# A nanobody against a RelE/ParE family toxin

The surface covered by this nanobody was a mostly helical face of a type II toxin-antitoxin system RelE/ParE family toxin from an Ignavibacteriales bacterium. Helices and an adjoining strand presented aromatic and aliphatic side chains amid charged ones. All structures and effects on binding described here are a model's predictions, and none was measured.

Target sequence: MKNGYSIFWTDEANYNYDNIIIYLDSNWSIKEKSDFVKRLEKRLEVIKQFPEIFPKSFLSPNTHRAVLTEQITIYYSIENQIIKILSLFDVRQDPEKLKIQ

Starting nanobody: EVQLVESGGGLVQAGGFLRLSCELRGSTFSKYGMAWFRQAPGKEREFVAGMGKTPKYEEFVKGRFTISRDNAKSTVYLQMSSLKPEDTAIYFCARMPRLSGGFSTVFVNYWGRGTQVTVSS

Predicted complex (target, then binder):
Amino acid sequence: MKNGYSIFWTDEANYNYDNIIIYLDSNWSIKEKSDFVKRLEKRLEVIKQFPEIFPKSFLSPNTHRAVLTEQITIYYSIENQIIKILSLFDVRQDPEKLKIQ
Amino acid sequence: EVQLVESGGGLVQAGGFLRLSCELRGSTFSKYGMAWFRQAPGKEREFVAGMGKTPKYEEFVKGRFTISRDNAKSTVYLQMSSLKPEDTAIYFCARMPRLSGGFSTVFVNYWGRGTQVTVSS
Repeated sequence: MKNGYSIFWTDEANYNYDNIIIYLDSNWSIKEKSDFVKRLEKRLEVIKQFPEIFPKSFLSPNTHRAVLTEQITIYYSIENQIIKILSLFDVRQDPEKLKIQ
Repeated sequence: EVQLVESGGGLVQAGGFLRLSCELRGSTFSKYGMAWFRQAPGKEREFVAGMGKTPKYEEFVKGRFTISRDNAKSTVYLQMSSLKPEDTAIYFCARMPRLSGGFSTVFVNYWGRGTQVTVSS
């Protein structure tokens, strides 16, 4: 059985993650930050184990969207056993700012 | 092209020491976290030590291993001492978000090829 999916973070996704952590550090408690990181970790493990489980995004073919919180959605693509994390996007922001390949 | 180049592995007697190095090429270094993971045959890759803003260690290596980074050389180090046969594994360098709150493999965005460490009794 092929369980060899790996996760790759784009530079944009890394930037998104850092901004979320800075926001949580500035506006919320250490507990909220820890809870976010744990939730993200668990969601990424589900994506790694079942890459096709979350719906495709209508914004771009071959892109999936996985809701993480009310505010944050993970956009990812799947190519040759690589799960490419494209962005961690706040869905309440202007949709035109979403950059999905 | 982003590359992680590990070195410093080898065969050593129990109680000995090794220093692993990992150079990040093709990317800015200072804005990323760096970590060491290891994998013994038939086991899952496990976290050993990581360096975001501050060092963090898995409990089984505290007091024996020290992680450090040299931003000028784009290099992260793992100084390993008091080595035990159960430390035998392939050691992998990993790049991850600098502000990572955790050191799970799912946060790793680039892996090195690994360097073998073998500790004989």

Numbering is sequential along each chain, not an antibody scheme, and residues 95 to 110 mentioned below belong to the binder's CDR3. At the start, its Val106 and Phe107 lay against the target's strand at Ile7 and Trp9 and the helix around Glu41, while Pro97 and Leu99 met the helix bearing Tyr17. Each step mutated the best design so far, called the parent.

## CDR3 and the neighboring CDR1

Step 1 combined L99F and V106M and performed about as well as the parent in silico. Leu99 had covered target Asp18, Ile21 and Ile22, whereas phenylalanine kept only Ile21. Met106 preserved the backbone hydrogen bond to target Trp9 and the packing on Leu44 and Glu45, but traded Ile7 and Glu41 for Lys48. Neither mutation was kept.

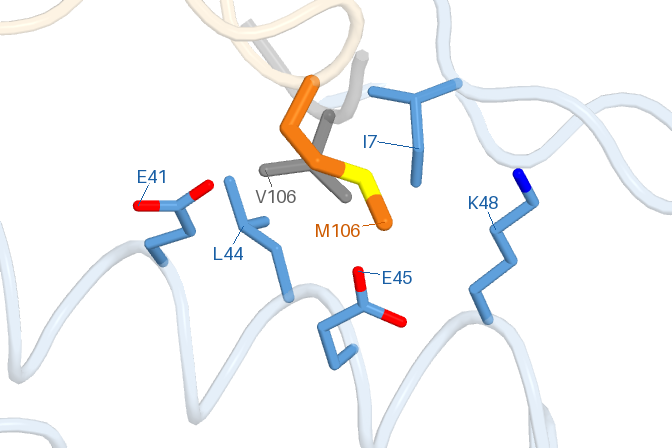
V106M beside target Ile7, Glu41, Leu44, Glu45 and Lys48, with the old side chain gray, the new one orange and target residues blue. These views use one predicted model apiece and draw its polar contacts as dashes; some don't hold up in repeat predictions, and the text doesn't count them.

Step 2, Y32N with V106P, was expected to reduce affinity and was dropped. Tyr32, in the binder's CDR1, had only grazed the target, while Val106 had supplied both packing and a backbone hydrogen bond. No reliable pose emerged. Proline lacks a backbone NH and could have disturbed the pairing with target Trp9, though its effect was not isolated.

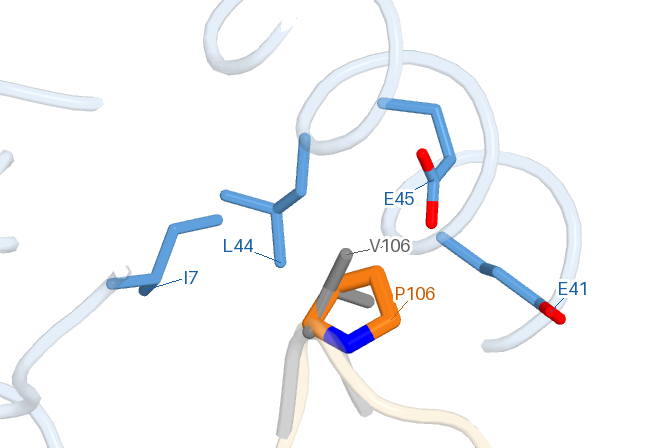
V106P with target Ile7, Glu41, Leu44 and Glu45.

G101L and S104T, in step 3, left predicted affinity essentially unchanged. Leu101 retained glycine's backbone hydrogen bond to target Tyr17 and added packing on Lys33 and Val37. Thr104, which has a hydroxyl like serine, still hydrogen-bonded to target Glu41. The added contacts brought no net benefit, and the parent stayed.

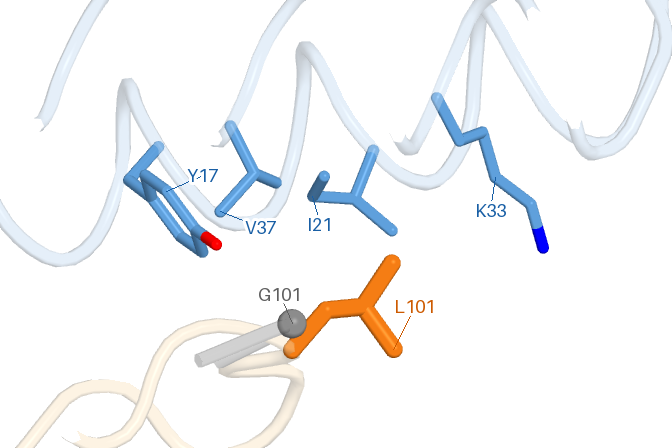
G101L among target Tyr17, Ile21, Lys33 and Val37.

Step 4 paired N109L with Y110V and also matched the parent in silico. Leu109 extended asparagine's packing on target Trp9 to Tyr17, while Val110 gave up tyrosine's contact with Phe8. The pose shifted, bringing the binder's CDR1 against target Tyr17, Asp18 and Asp25 but breaking Val106's bond to Trp9. Gains and losses may have cancelled, and the pair was not retained.

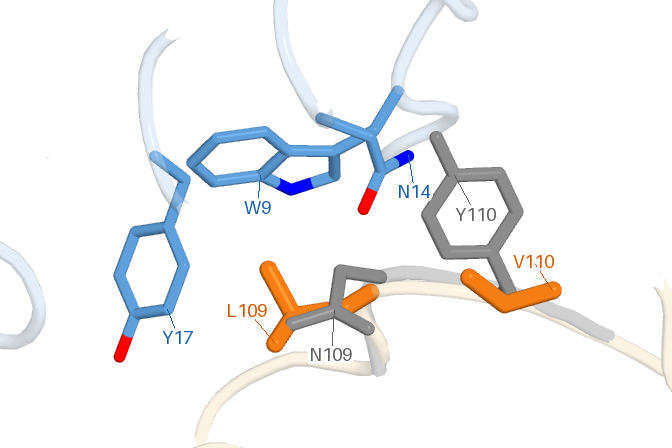
N109L and Y110V near target Trp9, Asn14 and Tyr17, with the old binder laid onto the new pose.

In step 5, Y32F alone made no appreciable difference to predicted affinity. The CDR1 tyrosine had brushed target Asp11 and Asn14, and phenylalanine brushed Tyr17 and Asp18 instead. The hydroxyl seemed dispensable at this peripheral position, and the starting design remained the parent.

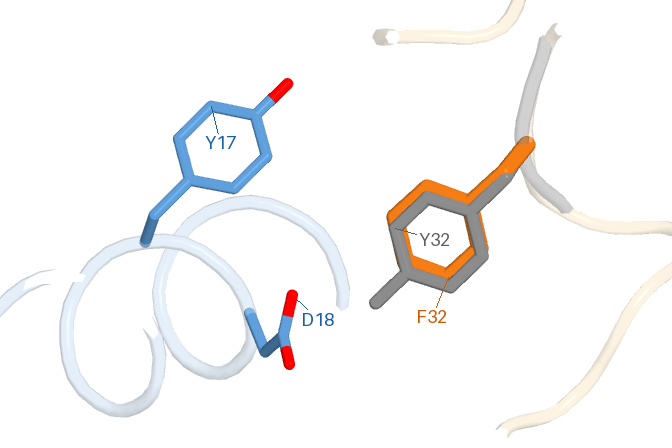
Y32F near target Tyr17 and Asp18, with the old binder laid onto the new pose.

Step 6 introduced G101L with G102T and outperformed the parent in silico. Leu101 packed on target Lys33 and Val37, this time without the backbone bond to Tyr17, while Thr102, like glycine before it, made only glancing contact. Binder Arg95 gained a salt bridge to target Asp11, and Leu99 a backbone bond to Asp18. Both had also appeared in step 3, however, so the contacts did not readily explain the improvement. The pair was carried forward.

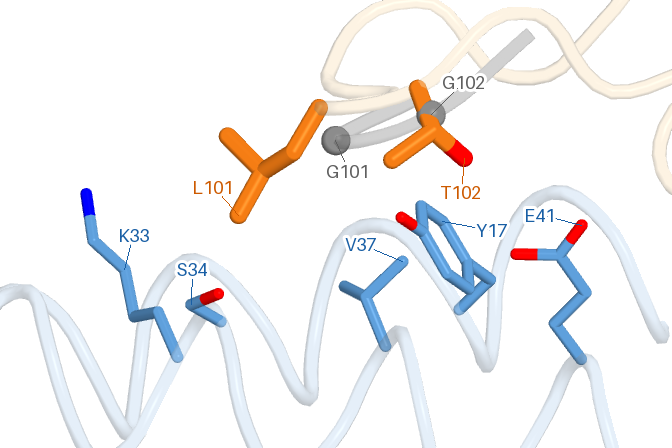
G101L and G102T with target Tyr17, Lys33, Ser34, Val37 and Glu41.

## The Trp9 strand and its flanking helices

Step 7, V106A with F107Y, underperformed the new parent in silico and was discarded. Alanine kept the backbone bond to target Trp9 but lost valine's packing on Ile7, Glu41, Leu44 and Glu45. Tyr107 lost phenylalanine's contact with target Val37 and hydrogen-bonded to Glu41, which Ser104 no longer held. The new polar contacts apparently did not repay the lost packing.

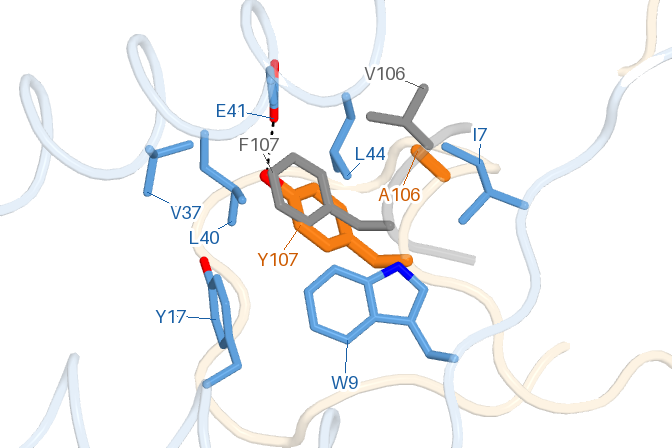
V106A and F107Y with target Ile7, Trp9, Tyr17, Val37, Leu40, Glu41 and Leu44.

With L99R in step 8, computed affinity stayed about level. Arginine reproduced leucine's backbone bond to target Asp18 and its packing on Asp18, Ile21 and Ile22, presumably through the aliphatic part of its side chain. Its charge formed no salt bridge despite acidic neighbors, and the parent kept Leu99.

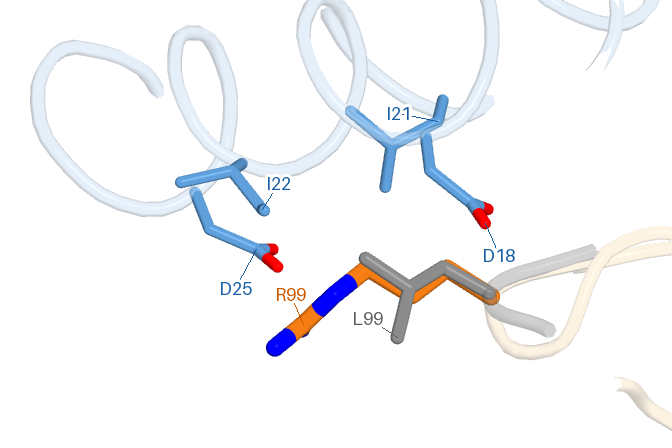
L99R beside target Asp18, Ile21, Ile22 and Asp25.

S104P and F107H together, in step 9, were expected to reduce affinity sharply and were not kept. Ser104 had hydrogen-bonded to target Glu41, and Phe107 had nestled among Trp9, Tyr17, Val37, Leu40 and Glu41. The mutant could not be placed with confidence. Losing the hydroxyl, stiffening the loop or putting a polar ring on a largely nonpolar patch could each have contributed.

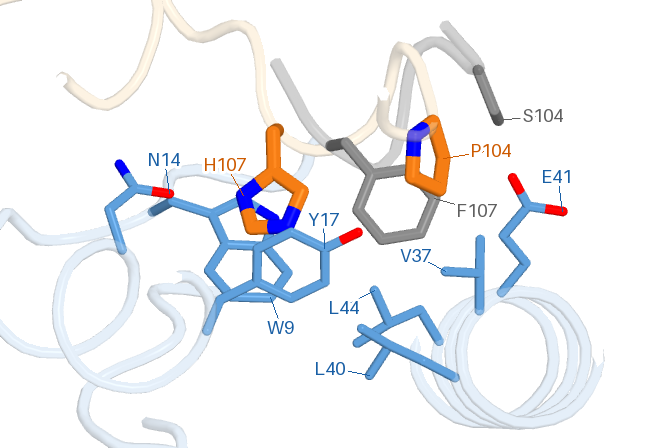
S104P and F107H with target Trp9, Tyr17, Val37, Leu40, Glu41 and Leu44.

Step 10 combined V106E and N109V and underperformed by a wide margin in silico, leaving the parent in place. Again there was no dependable pose. Glutamate put a negative charge where valine had packed on target Ile7 and Leu44, close to Glu41 and Glu45. Val109 lacked the amide with which asparagine had bonded to Trp9's backbone. Either change was a plausible cause.

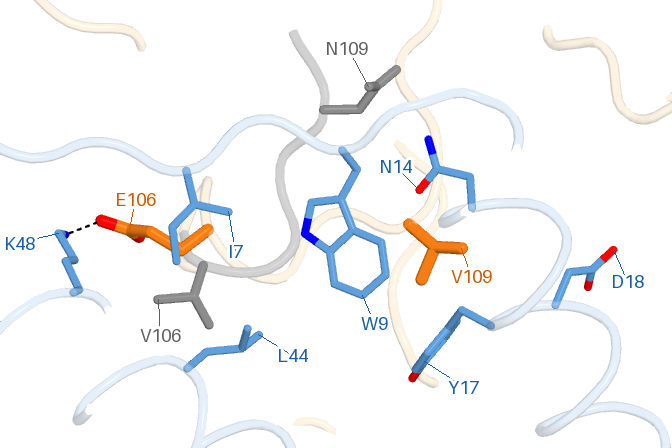
V106E and N109V with target Ile7, Trp9, Asn14, Tyr17, Leu44 and Lys48.

## The Tyr17 helix and the aromatic patch

P97R and S100H, tested in step 11, were expected to reduce affinity. Proline had packed on target Asn14 and Tyr17, whereas arginine packed on Trp9 and Tyr17 and hydrogen-bonded to Asn14. His100, like serine, scarcely reached Tyr17. Arg95's bridge to target Asp11 and Leu99's bond to Asp18 disappeared, perhaps as the loop adjusted. Both mutations were dropped.

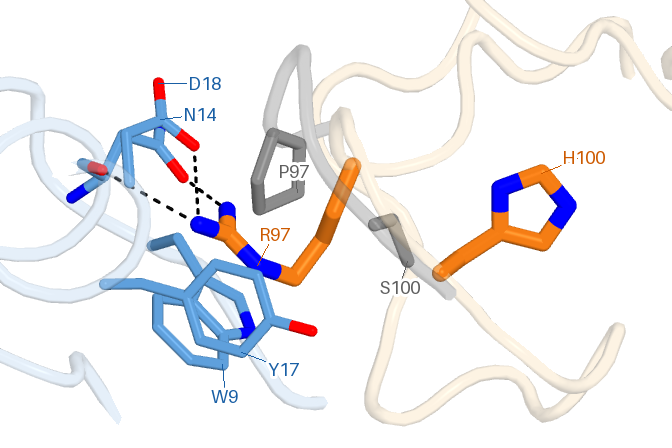
P97R and S100H with target Trp9, Asn14, Tyr17 and Asp18.

Step 12 brought P97L with L101S and strongly outperformed the parent in silico. Leu97 kept proline's contacts with target Asn14 and Tyr17 and added Trp9, a suitable partner for a branched hydrocarbon. Ser101 gave up leucine's packing on Lys33 and Val37 and made no lasting contact. Binder Thr105 gained a hydrogen bond to target Lys48, while Arg95's salt bridge was lost. Leu97 offered the more obvious explanation, but was not tested alone. This design became the parent.

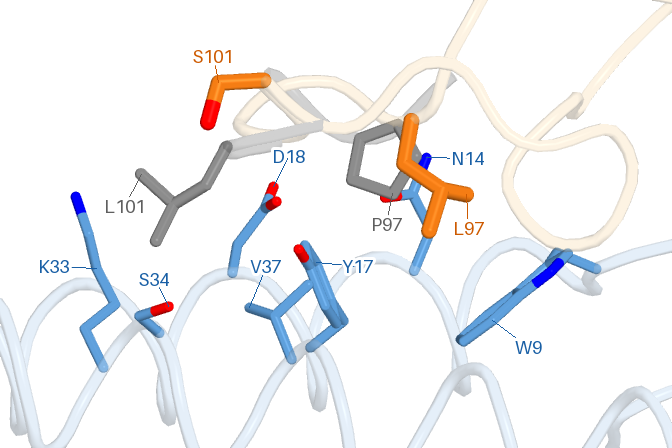
P97L and L101S with target Trp9, Asn14, Tyr17, Lys33 and Val37.

In step 13, F107H by itself was expected to reduce affinity greatly. Phenylalanine had packed on target Trp9, Val37, Leu40 and Glu41, but histidine only skimmed Tyr17, Val37 and Leu40. Thr105 also lost its bond to Lys48. The smaller, more polar ring seemed a poor fit for this hollow, so Phe107 stayed.

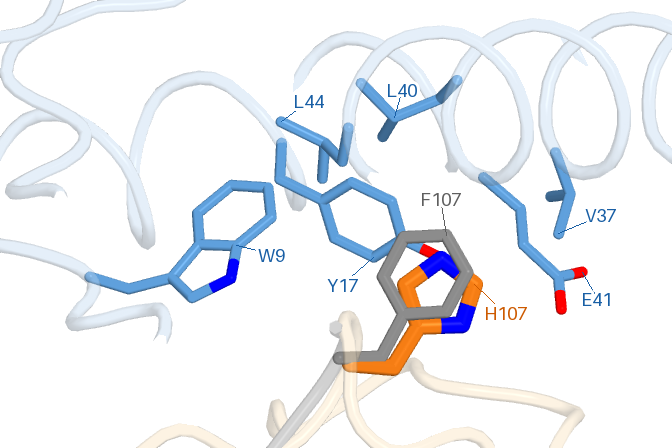
F107H among target Trp9, Tyr17, Val37, Leu40, Glu41 and Leu44.

Step 14, L97N with S104K, fell far below the parent in silico and was set aside. Asn97 still touched target Trp9 and hydrogen-bonded to Asn14, but lost leucine's packing on Tyr17. Lys104 replaced serine's hydrogen bond to Glu41 with a salt bridge, and Leu99 came away from Asp18, Ile21 and Ile22. As in step 7, polar contacts apparently failed to make up for lost packing.

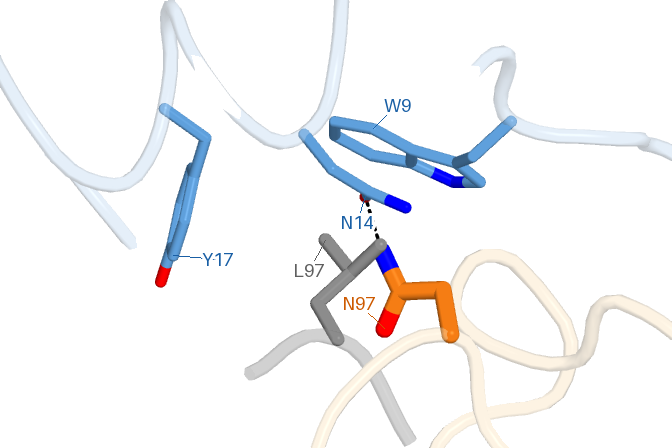
L97N beside target Trp9, Asn14 and Tyr17.

## The charged rim and the Ile7–Leu44 patch

S100D, the only mutation in step 15, was expected to enhance affinity. Serine had hardly touched target Tyr17, whereas aspartate formed a salt bridge with Lys33, despite lying near the like-charged Asp25. Binder Arg98 settled on target Tyr17 and Ile21 as Leu99 lost its packing. The benefit may have come from both the charge pair and this rearrangement. Asp100 was carried forward.

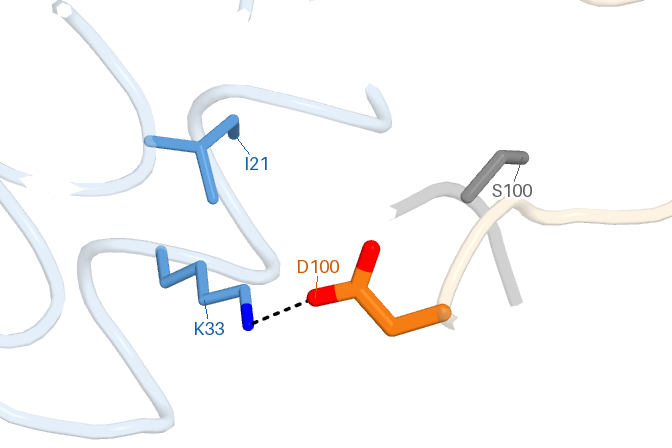
S100D near target Ile21 and Lys33, with the old binder laid onto the new pose.

Step 16 made D100G, which underperformed the parent in silico. Glycine had no stable target contact, so the bridge to Lys33 vanished, and Thr105's bond to Lys48 went too. This supported the inference that the carboxylate was useful, although glycine may also have loosened the loop. Asp100 was retained.

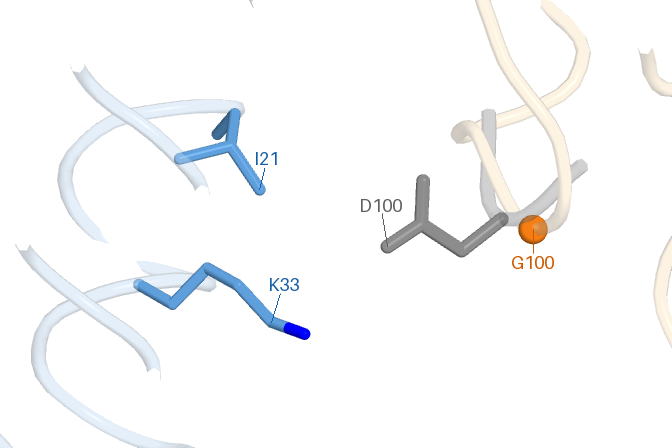
D100G near target Ile21 and Lys33.

For V106W in step 17, the model predicted a large reduction in affinity. Tryptophan kept all of valine's contacts and added target Lys48, but Thr105 lost its bond to that lysine and Phe107 traded Trp9 for Tyr17. The bulky ring probably displaced its neighbors, and the mutation was not kept.

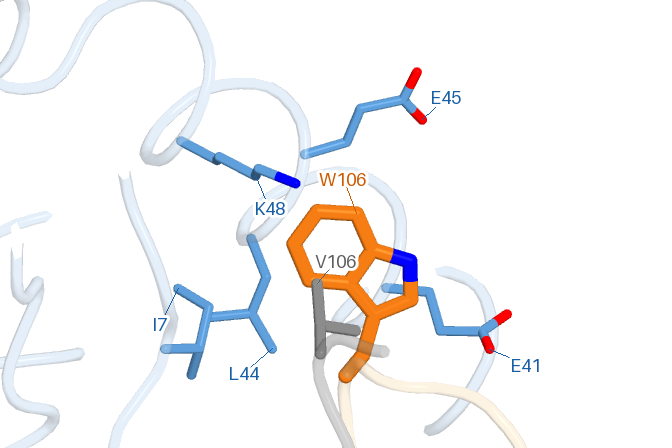
V106W with target Ile7, Glu41, Leu44, Glu45 and Lys48.

## What the predictions favor

The best design overall came from step 15 and carried P97L, S100D, G101S and G102T relative to the start. It far outperformed the starting nanobody in silico, with a confidently predicted interface.

Final nanobody: EVQLVESGGGLVQAGGFLRLSCELRGSTFSKYGMAWFRQAPGKEREFVAGMGKTPKYEEFVKGRFTISRDNAKSTVYLQMSSLKPEDTAIYFCARMLRLDSTFSTVFVNYWGRGTQVTVSS

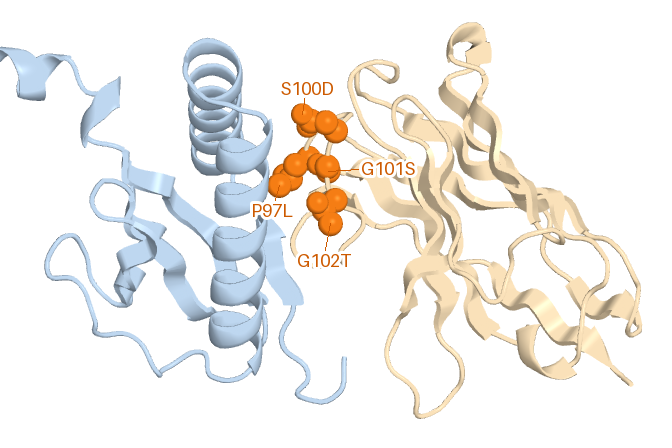
The final complex, with the target pale blue, the binder pale orange and side chains that differ from the start as orange spheres.

The predictions favored a closely fitted nonpolar core. Binder position 107 suited phenylalanine against target Trp9, Val37, Leu40 and Glu41. Position 106 suited a modest hydrophobic residue on Ile7 and Leu44, with its backbone bonded to Trp9. Valine served there, and methionine appeared tolerable. Position 97 did best with leucine across Trp9 and Tyr17, though that evidence came from paired mutations.

Around the core, the favored design paired binder Asp100 with target Lys33, Ser104 with Glu41, and Thr105 with Lys48. Binder Arg98 lay on Tyr17 and Ile21 and formed a salt bridge with Asp18, while framework Glu44 touched target Lys2. Binder positions 32, 99 and 101 seemed more forgiving.

The clearest substitutions to avoid were histidine at 107, tryptophan at 106 and glycine at 100, each tested alone. Paired mutations also cautioned against alanine, proline or glutamate at 106 and arginine or asparagine at 97. On this surface, the predictions favored polar contacts that complemented the nonpolar packing over those made at its expense.